The target is a VOC domain-containing protein.

Target sequence: MKKVTGIGGIFFKCKNPIEIKNWYKTHLGFDTDAYGTNFEWRQADHPEQKGFSQWSPATEQSEIFKDSKRDFIINYRVENLEKLVDQLAKEGVEILDEIAAFEYGKFVHILDMEGNKVELWEANDLEYDKIVEGRTK

Starting nanobody, numbered sequentially along the chain: QVQLQESGGGLVQAGGSLRLSCAASGSLLSYFAVGWYRQAPGKEREFVAAITRFDITNYADSVKGRFTISRDNAKNTVYLQMNSLKPEDTAVYYCAVFGPHRGGILYWGQGTQVTVSS

A model of the two together, with the target as the first chain:
């Protein structure tokens, strides 16, 4: 079973998320929308298929950092979230919530050995493609 | 199944305040941006305010400085605090859920009437 298949997102604490988003647009050419951007790429095993990696600044008070000791969260794309979560539970990995399933994917949060909060995402790229506006590619 | 339930609408005099609530099912707020749209009679729905899962807020120019959006993930609820209300704010206010980026509305609430008398 493949577990992680790529980076699905990077979210980080910022004092002024709107200003830093504009900084990245201006200086690094990010194609942002009101919230952030998505990096669009082609999957190595299926080059006809799109893949996405989410990027967003976050406020320092954002509840997404609850249970984390860090100023960032990395989202990893996974092939089969239910199977992976079952295996992680048997291995004693701390799982912070229940799998949340939506049309564009399934999500769960875990802690690694250093207390970094990790988001796992089984993406549905076809459905995600329909709702993404800002794309950096 | 996603469900959105608005509350807090009503009749208020100009200059007054109301607080709208949008209760969402499940852990939806942890994964989506949620916002408010409004529709006055004879007009199209217009954007009012949104808050992302990362607590980034955005407001229509017509409400900046008067309205504040906030969220409480423990209660699965988004709030719209509306201060200094004007008759022009009279509308049905809809809670809406959209993806991590504003690409389209995934779910609409039923709406709650706000009426501001002069």
């Amino acid at each position: 079973m493949k577990k992680v298949t790529g980076i699905g997102g990077i979210f980080f604490k910022c004092k002024n998320p709107i200003e830093i988003k504009n900084w990245y647009k201006t200086h690094l050419g990010f194609d942002t929308d009101a919230y952030g951007t998505n990096f669009e790429w082609r999957q190595a095993d299926h080059p006809e298929q799109k893949g996405f990696s989410q990027w967003s600044p976050a406020t320092e008070q954002s509840e997404i950092f609850k249970d984390s000791k860090r100023d960032f969260i990395i989202n990893y794309r996974v092939e089969n979230l239910e199977k992976l979560v079952d295996q992680l539970a048997k291995e004693g990995v701390e799982i912070l919530d229940e799998i949340a399933a939506f049309e564009y994917g399934k999500f769960v949060h875990i802690l690694d050995m250093e207390g970094n909060k990790v988001e796992l995402w089984e993406a549905n790229d076809l459905e995600y493609d329909k709702i993404v506006e800002g794309r950096t590619k | 199944q996603v469900q959105l339930q608005e509350s807090g609408g009503g009749l208020v005099q100009a200059g007054g305040s109301l607080r709208l609530s949008c209760a969402a099912s499940g852990s939806l707020l942890s994964y989506f941006a949620v916002g408010w749209y409004r529709q006055a009679p004879g007009k199209e729905r217009e954007f009012v305010a949104a808050i992302t899962r990362f607590d980034i807020t955005n407001y229509a120019d017509s409400v900046k400085g008067r309205f504040t959006i906030s969220r409480d993930n423990a209660k699965n609820t988004v709030y719209l605090q509306m201060n200094s209300l004007k008759p022009e704010d009279t509308a049905v206010y809809y809670c809406a859920v959209f993806g991590p980026h504003r690409g389209g509305i995934l779910y609409w609430g039923q709406g709650t009437q706000v009426t501001v008398s002069s």

Every structure and binding outcome here is a computed prediction, not a measurement.

## Round 1: F54M/G103I/L106G

The binder's F54, in CDR2, sits against target F11, S56, A58 and I64 and forms a backbone hydrogen bond with T59. In CDR3, G103 only grazes target I131 and E133, and L106 grazes target Y104 and I131.

The variant is predicted to bind far worse than the starting design, which remains the template. No reliable binding arrangement emerges. Trading a well-packed ring for flexible methionine is a plausible cause, though the CDR3 mutations may contribute.

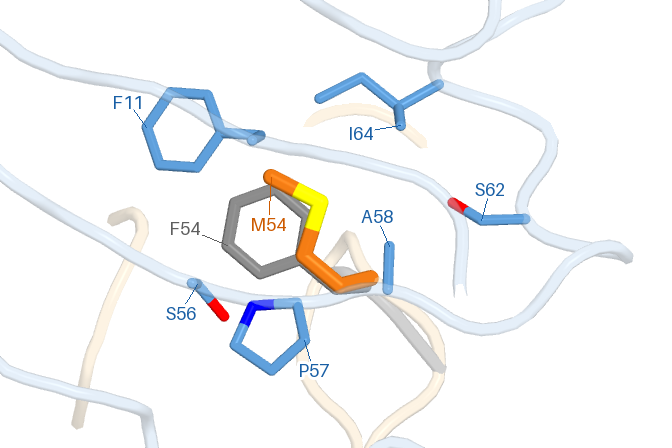
F54M near target F11, S56, A58 and I64, with the old side chain gray, the new one orange and target residues blue. These views use one predicted model apiece and draw its polar contacts as dashes; the description keeps to bonds found in a majority of the models.

## Round 2: F54Y/P100W

F54 gains a hydroxyl beside target F11 and I64. Tryptophan replaces P100, a CDR3 residue resting on target Y104, Y128 and I131.

This pair ranks far lower than the template and cannot be placed confidently on the target. A buried hydroxyl needs a hydrogen-bond partner, while tryptophan adds bulk and removes proline's backbone constraint, so either could be responsible.

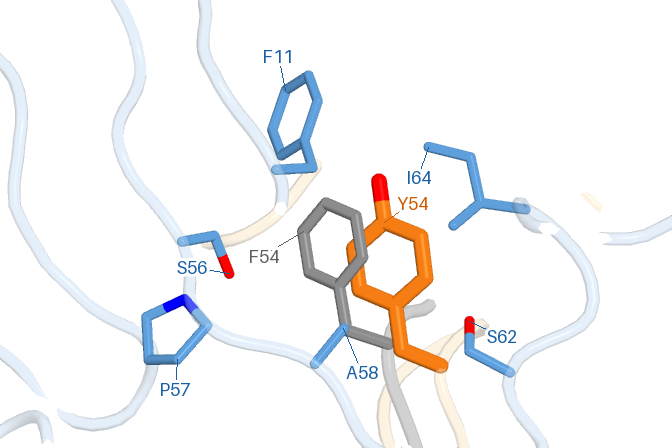
F54Y with target F11, S56, A58 and I64.

## Round 3: A50W/P100V/L106M

The binder's A50 only brushes target Y35, and L106 is similarly peripheral. P100 lies against target Y104, Y128 and I131.

Together the mutations are predicted to diminish binding sharply, leaving no dependable contacts to inspect. Valine is close to proline in size, so lost loop rigidity may matter, but a tryptophan at 50 could also crowd its neighbours.

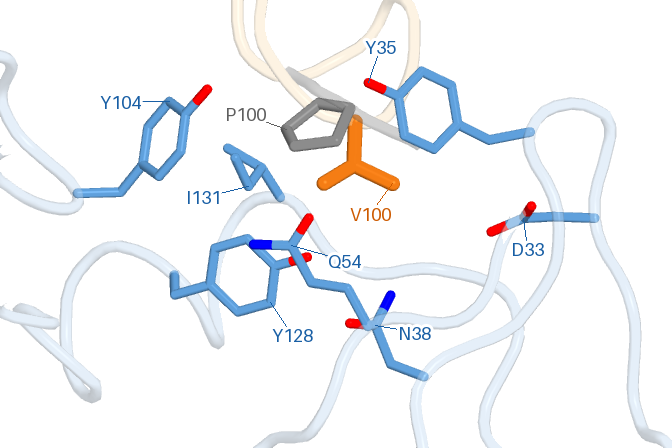
P100V amid target residues including Y104, Y128 and I131.

## Round 4: Y31N/R102F/G103N

Y31, in CDR1, nestles among target A100, F102, F107 and H109, with a hydrogen bond to H109 and a backbone hydrogen bond to Y104. The binder's R102 leans on target Y35, while G103 makes little contact.

The design ranks far below the template, and its position on the target is uncertain. Asparagine probably cannot cover the largely aromatic patch that tyrosine does, although its effect is not isolated.

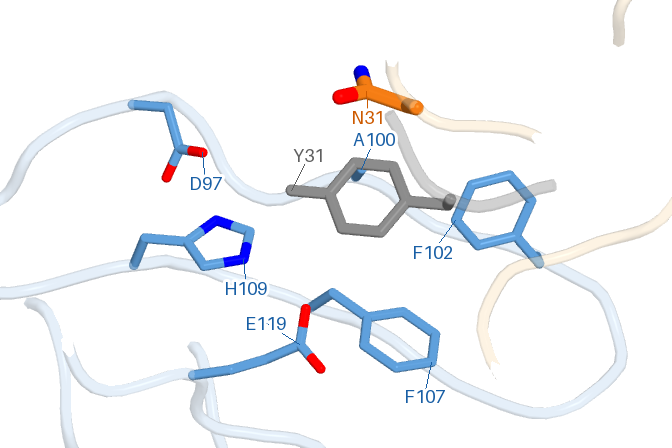
Y31N beside target A100, F102, F107 and H109.

## Round 5: F54V/F98Y

Valine replaces the F54 ring that contacts target F11, S56, A58 and I64. The binder's F98 has no consistent target contact.

Predicted binding is far worse, with no well-defined complex. A short, branched side chain likely leaves the space at 54 underfilled, and F98Y might also disturb CDR3 from within.

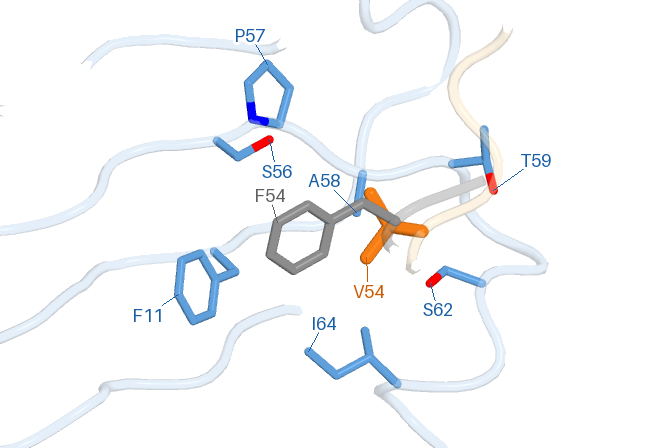
F54V laid onto the template's pose, with target F11, S56, A58 and I64.

## Round 6: R53K/R102W

Two binder arginines change: R53, in CDR2, forms a salt bridge with target E119, and R102 lies against target Y35.

The result ranks far lower and has no trustworthy pose. Lysine keeps the charge, so the salt bridge may need arginine's reach and forked hydrogen-bonding group. Alternatively, tryptophan may fit poorly beside target Y35.

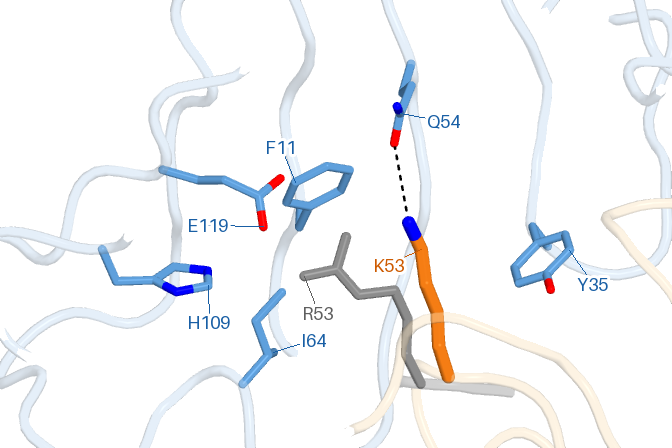
R53K with target residues including F11, H109 and E119.

## Round 7: A50Y/D55S

Both mutations fall in CDR2, where A50 is just within reach of target Y35 and D55 rests on target T59.

They are predicted to diminish binding greatly, and the new contacts cannot be read reliably. Both large aromatics tried at 50 accompany steep drops, which suggests limited room, but neither is tested alone.

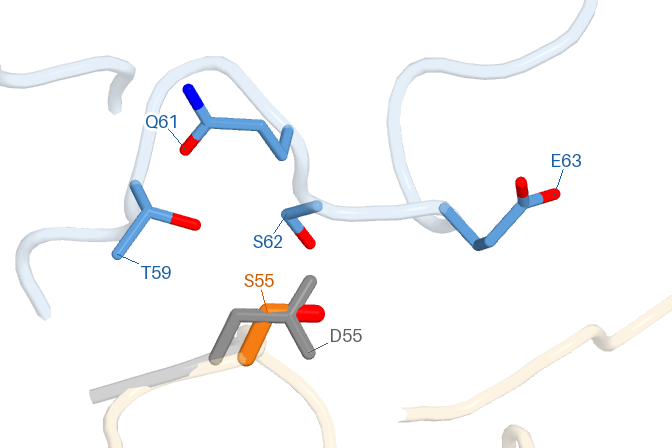
D55S near target T59, Q61, S62 and E63.

## Round 8: V34T/H101F/I105V

H101, in CDR3, touches target G36 and T37 and hydrogen-bonds to N38. Neither V34 in CDR1 nor I105 in CDR3 makes steady contact with the target.

This variant is predicted to bind better and becomes the template. F101 lies against target N38, Q54, W55 and S56, while the binder's T34 and V105 still lack steady contacts. Elsewhere, D55 gains a hydrogen bond to target S62, and L106 settles onto target I131. The phenyl ring's packing may outweigh the lost histidine hydrogen bond, though the other mutations could help by adjusting the loops.

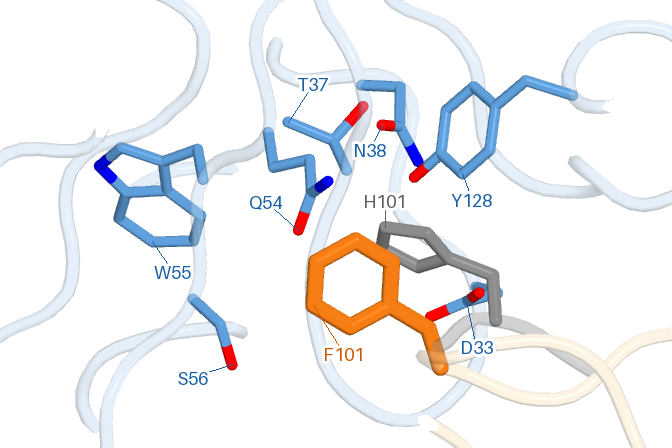
H101F with target T37, N38, Q54, W55 and S56.

## Round 9: Y31L/Y107E

Y31 covers the target patch of A100, F102, F107 and H109. The binder's Y107, in CDR3, hydrogen-bonds to target E103.

Against the new template, the pair ranks far lower. L31 merely grazes target H109, and E107 has no steady partner. R53 gains a backbone hydrogen bond to target S62, but the binder's F32, D55 and N58 lose interactions with target Y104, S62 and Y35, respectively. Leucine probably substitutes poorly for a flat ring, and glutamate may be repelled by target E103.

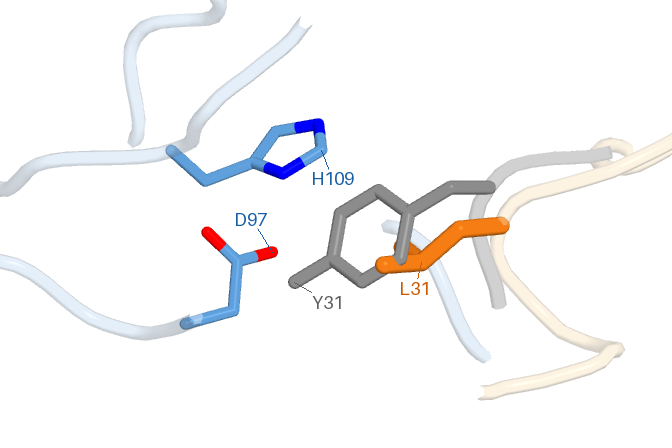
Y31L near target D97 and H109, with the old binder laid onto the new pose.

## Round 10: Y31F/R102D

Y31 loses its hydroxyl at the same aromatic patch, and R102, which rests on target Y35, reverses its charge.

The combination is predicted to bind worse. F31 keeps the tyrosine's packing and backbone hydrogen bond. D102 still touches target Y35 but sits near target D33, making charge repulsion the likelier cause. The binder's F101 also trades target S56 for Y128, and its N58 and L106 lose their packing on target Y35 and I131.

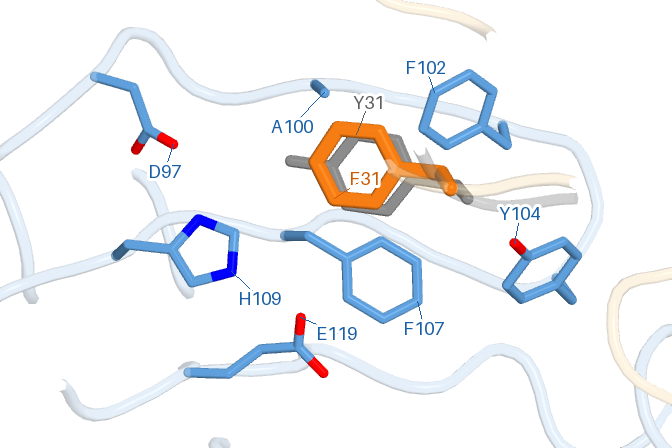
Y31F among target A100, F102, Y104, F107 and H109.

## Round 11: F32K/F54G/L106F

F32, in CDR1, contacts target F102 and Y104. F54 occupies the site by target F11 and I64, and L106 rests on target I131.

Predicted binding falls far below the template's, with no convincing pose. Stripping aromatic packing from two loops at once is the probable reason, although the individual costs cannot be separated.

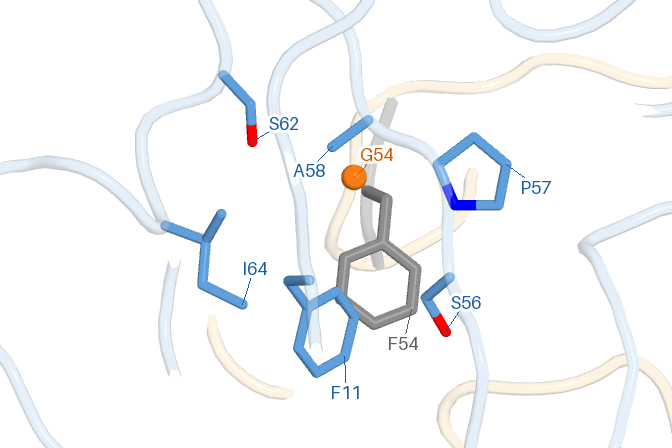
F54G with target F11, S56, A58 and I64.

## Round 12: D55G/N58D

In CDR2, D55 touches target S62 and hydrogen-bonds to both it and the backbone of E63. The binder's N58 sits against target Y35.

The variant ranks about the same, so the template is kept. G55 only brushes target T59, D58 stays on target Y35, and F54 picks up a further backbone hydrogen bond to target T59. The D55 side chain thus seems dispensable, unless the other changes offset its loss.

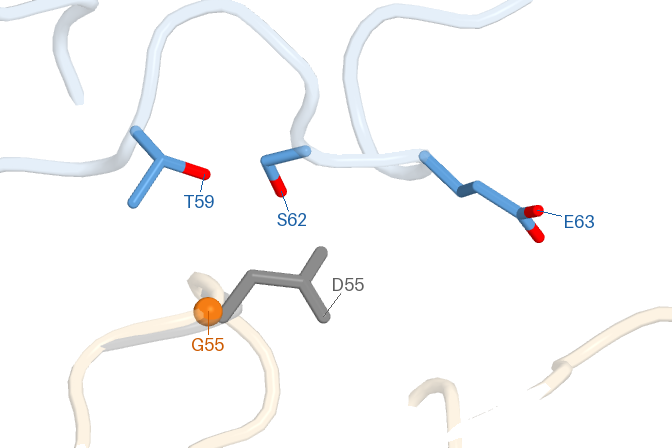
D55G beside target T59, S62 and E63.

## Round 13: R53M/F54Y/F101Y

Methionine removes the charge that pairs R53 with target E119. Hydroxyls are added to F54, beside target F11 and I64, and to F101, beside target N38, Q54, W55 and S56.

This design is predicted to bind far worse, and its placement is unreliable. The missing salt bridge could explain that, as could a hydroxyl in either packed site. F54Y has now appeared in two steep declines, always with other mutations.

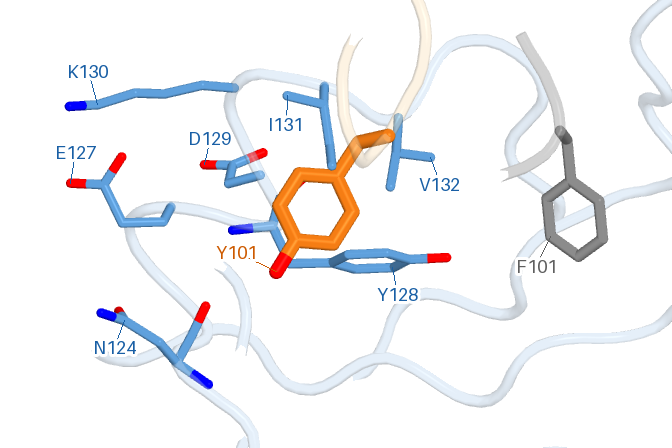
F101Y laid onto the template's pose, with target residues including E127, Y128 and I131.

## Round 14: T52D/N58D

Aspartates replace T52 and N58, two CDR2 residues that both contact target Y35.

The pair is predicted to boost binding and is carried forward as the template. D52 has no steady target contact, while D58 meets target A34. R102 also gains packing and a backbone-to-backbone hydrogen bond with target A34. In exchange, D55 loses its packing on target S62 and its bond to E63, and F101 leaves target N38.

The benefit may come from the loops settling around target A34. N58D gave no gain alongside D55G, which hints at a role for T52D without isolating it.

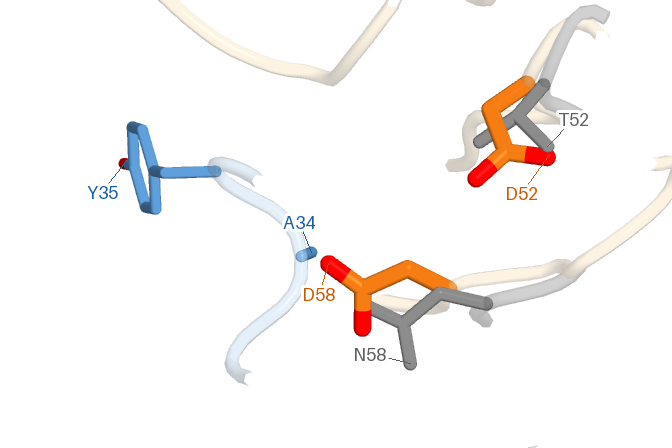
N58D and T52D with target A34 and Y35.

## Round 15: R53F/F101N/R102N

R53 pairs with target E119, and F101 now lies against target Y35, G36, Q54 and S56. R102 touches and hydrogen-bonds to both target A34 and Y35.

The triple mutant ranks far lower, with no credible arrangement on the target. Losing the salt bridge along with two large CDR3 side chains probably removes too much of the interface.

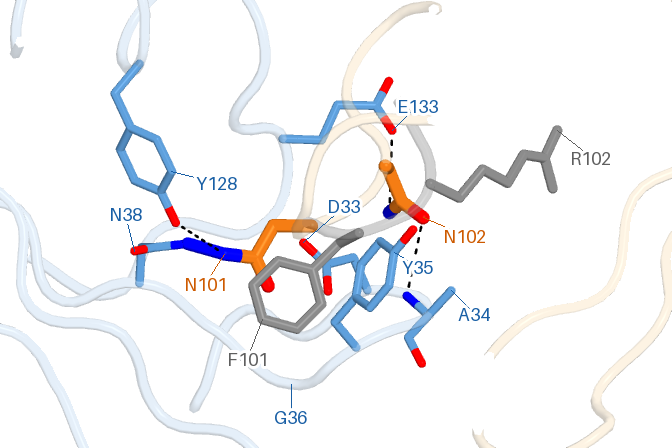
F101N and R102N near target A34, Y35, G36 and N38.

## Round 16: F101G/L106T

Glycine removes the F101 ring from target Y35, G36, Q54 and S56, and threonine replaces L106 next to target I131.

These mutations are predicted to diminish binding, so the template stands. G101 only skims target D33 and E133, and T106 scarcely reaches target E103. R102 loses its hold on target A34, although D52 and P100 gain packing on target Y35 and I131, respectively. Lost hydrophobic contact and a more flexible CDR3 are plausible causes.

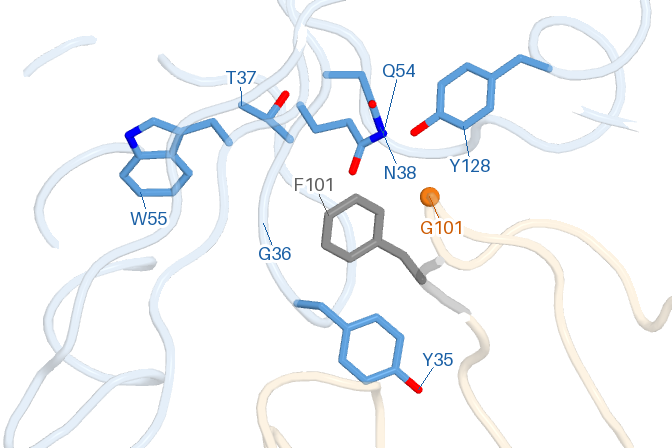
F101G with target Y35, G36, N38 and Q54.

## The best design and what the target favors

The best design comes from round 14 and carries V34T/T52D/N58D/H101F/I105V. It is predicted to bind far better than the start, with moderate confidence in the modelled interface.

Final sequence: QVQLQESGGGLVQAGGSLRLSCAASGSLLSYFATGWYRQAPGKEREFVAAIDRFDITDYADSVKGRFTISRDNAKNTVYLQMNSLKPEDTAVYYCAVFGPFRGGVLYWGQGTQVTVSS

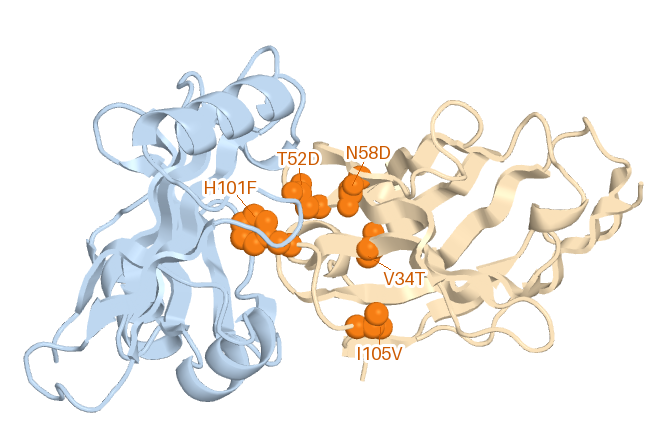
The whole final complex, with the target pale blue, the binder pale orange and side chains that differ from the start as orange spheres.

The predictions favor aromatic side chains on all three binder loops. Y31 and F32 cover the patch around target F102, F54 sits by target F11 and I64, and F101 reaches target Q54 and S56. Phenylalanine preserves the local contacts at 31, whereas the variant with leucine loses them.

Around these rings, the favored binder keeps R53 for target E119, R102 for target A34 and Y35, P100 against target Y104 and Y128, and L106 on target I131. Aspartates at 52 and 58 are favored as a pair, and position 55 can tolerate glycine alongside N58D. The binder's I56 and framework N73 contact target P17 and E63, respectively, but are never varied.

The predictions argue against shrinking the aromatic anchors, adding hydroxyls at binder positions 54 or 101, putting bulky rings at 50, or placing acidic side chains near target D33 or E103. Because every round combines mutations, each single-position preference remains an inference.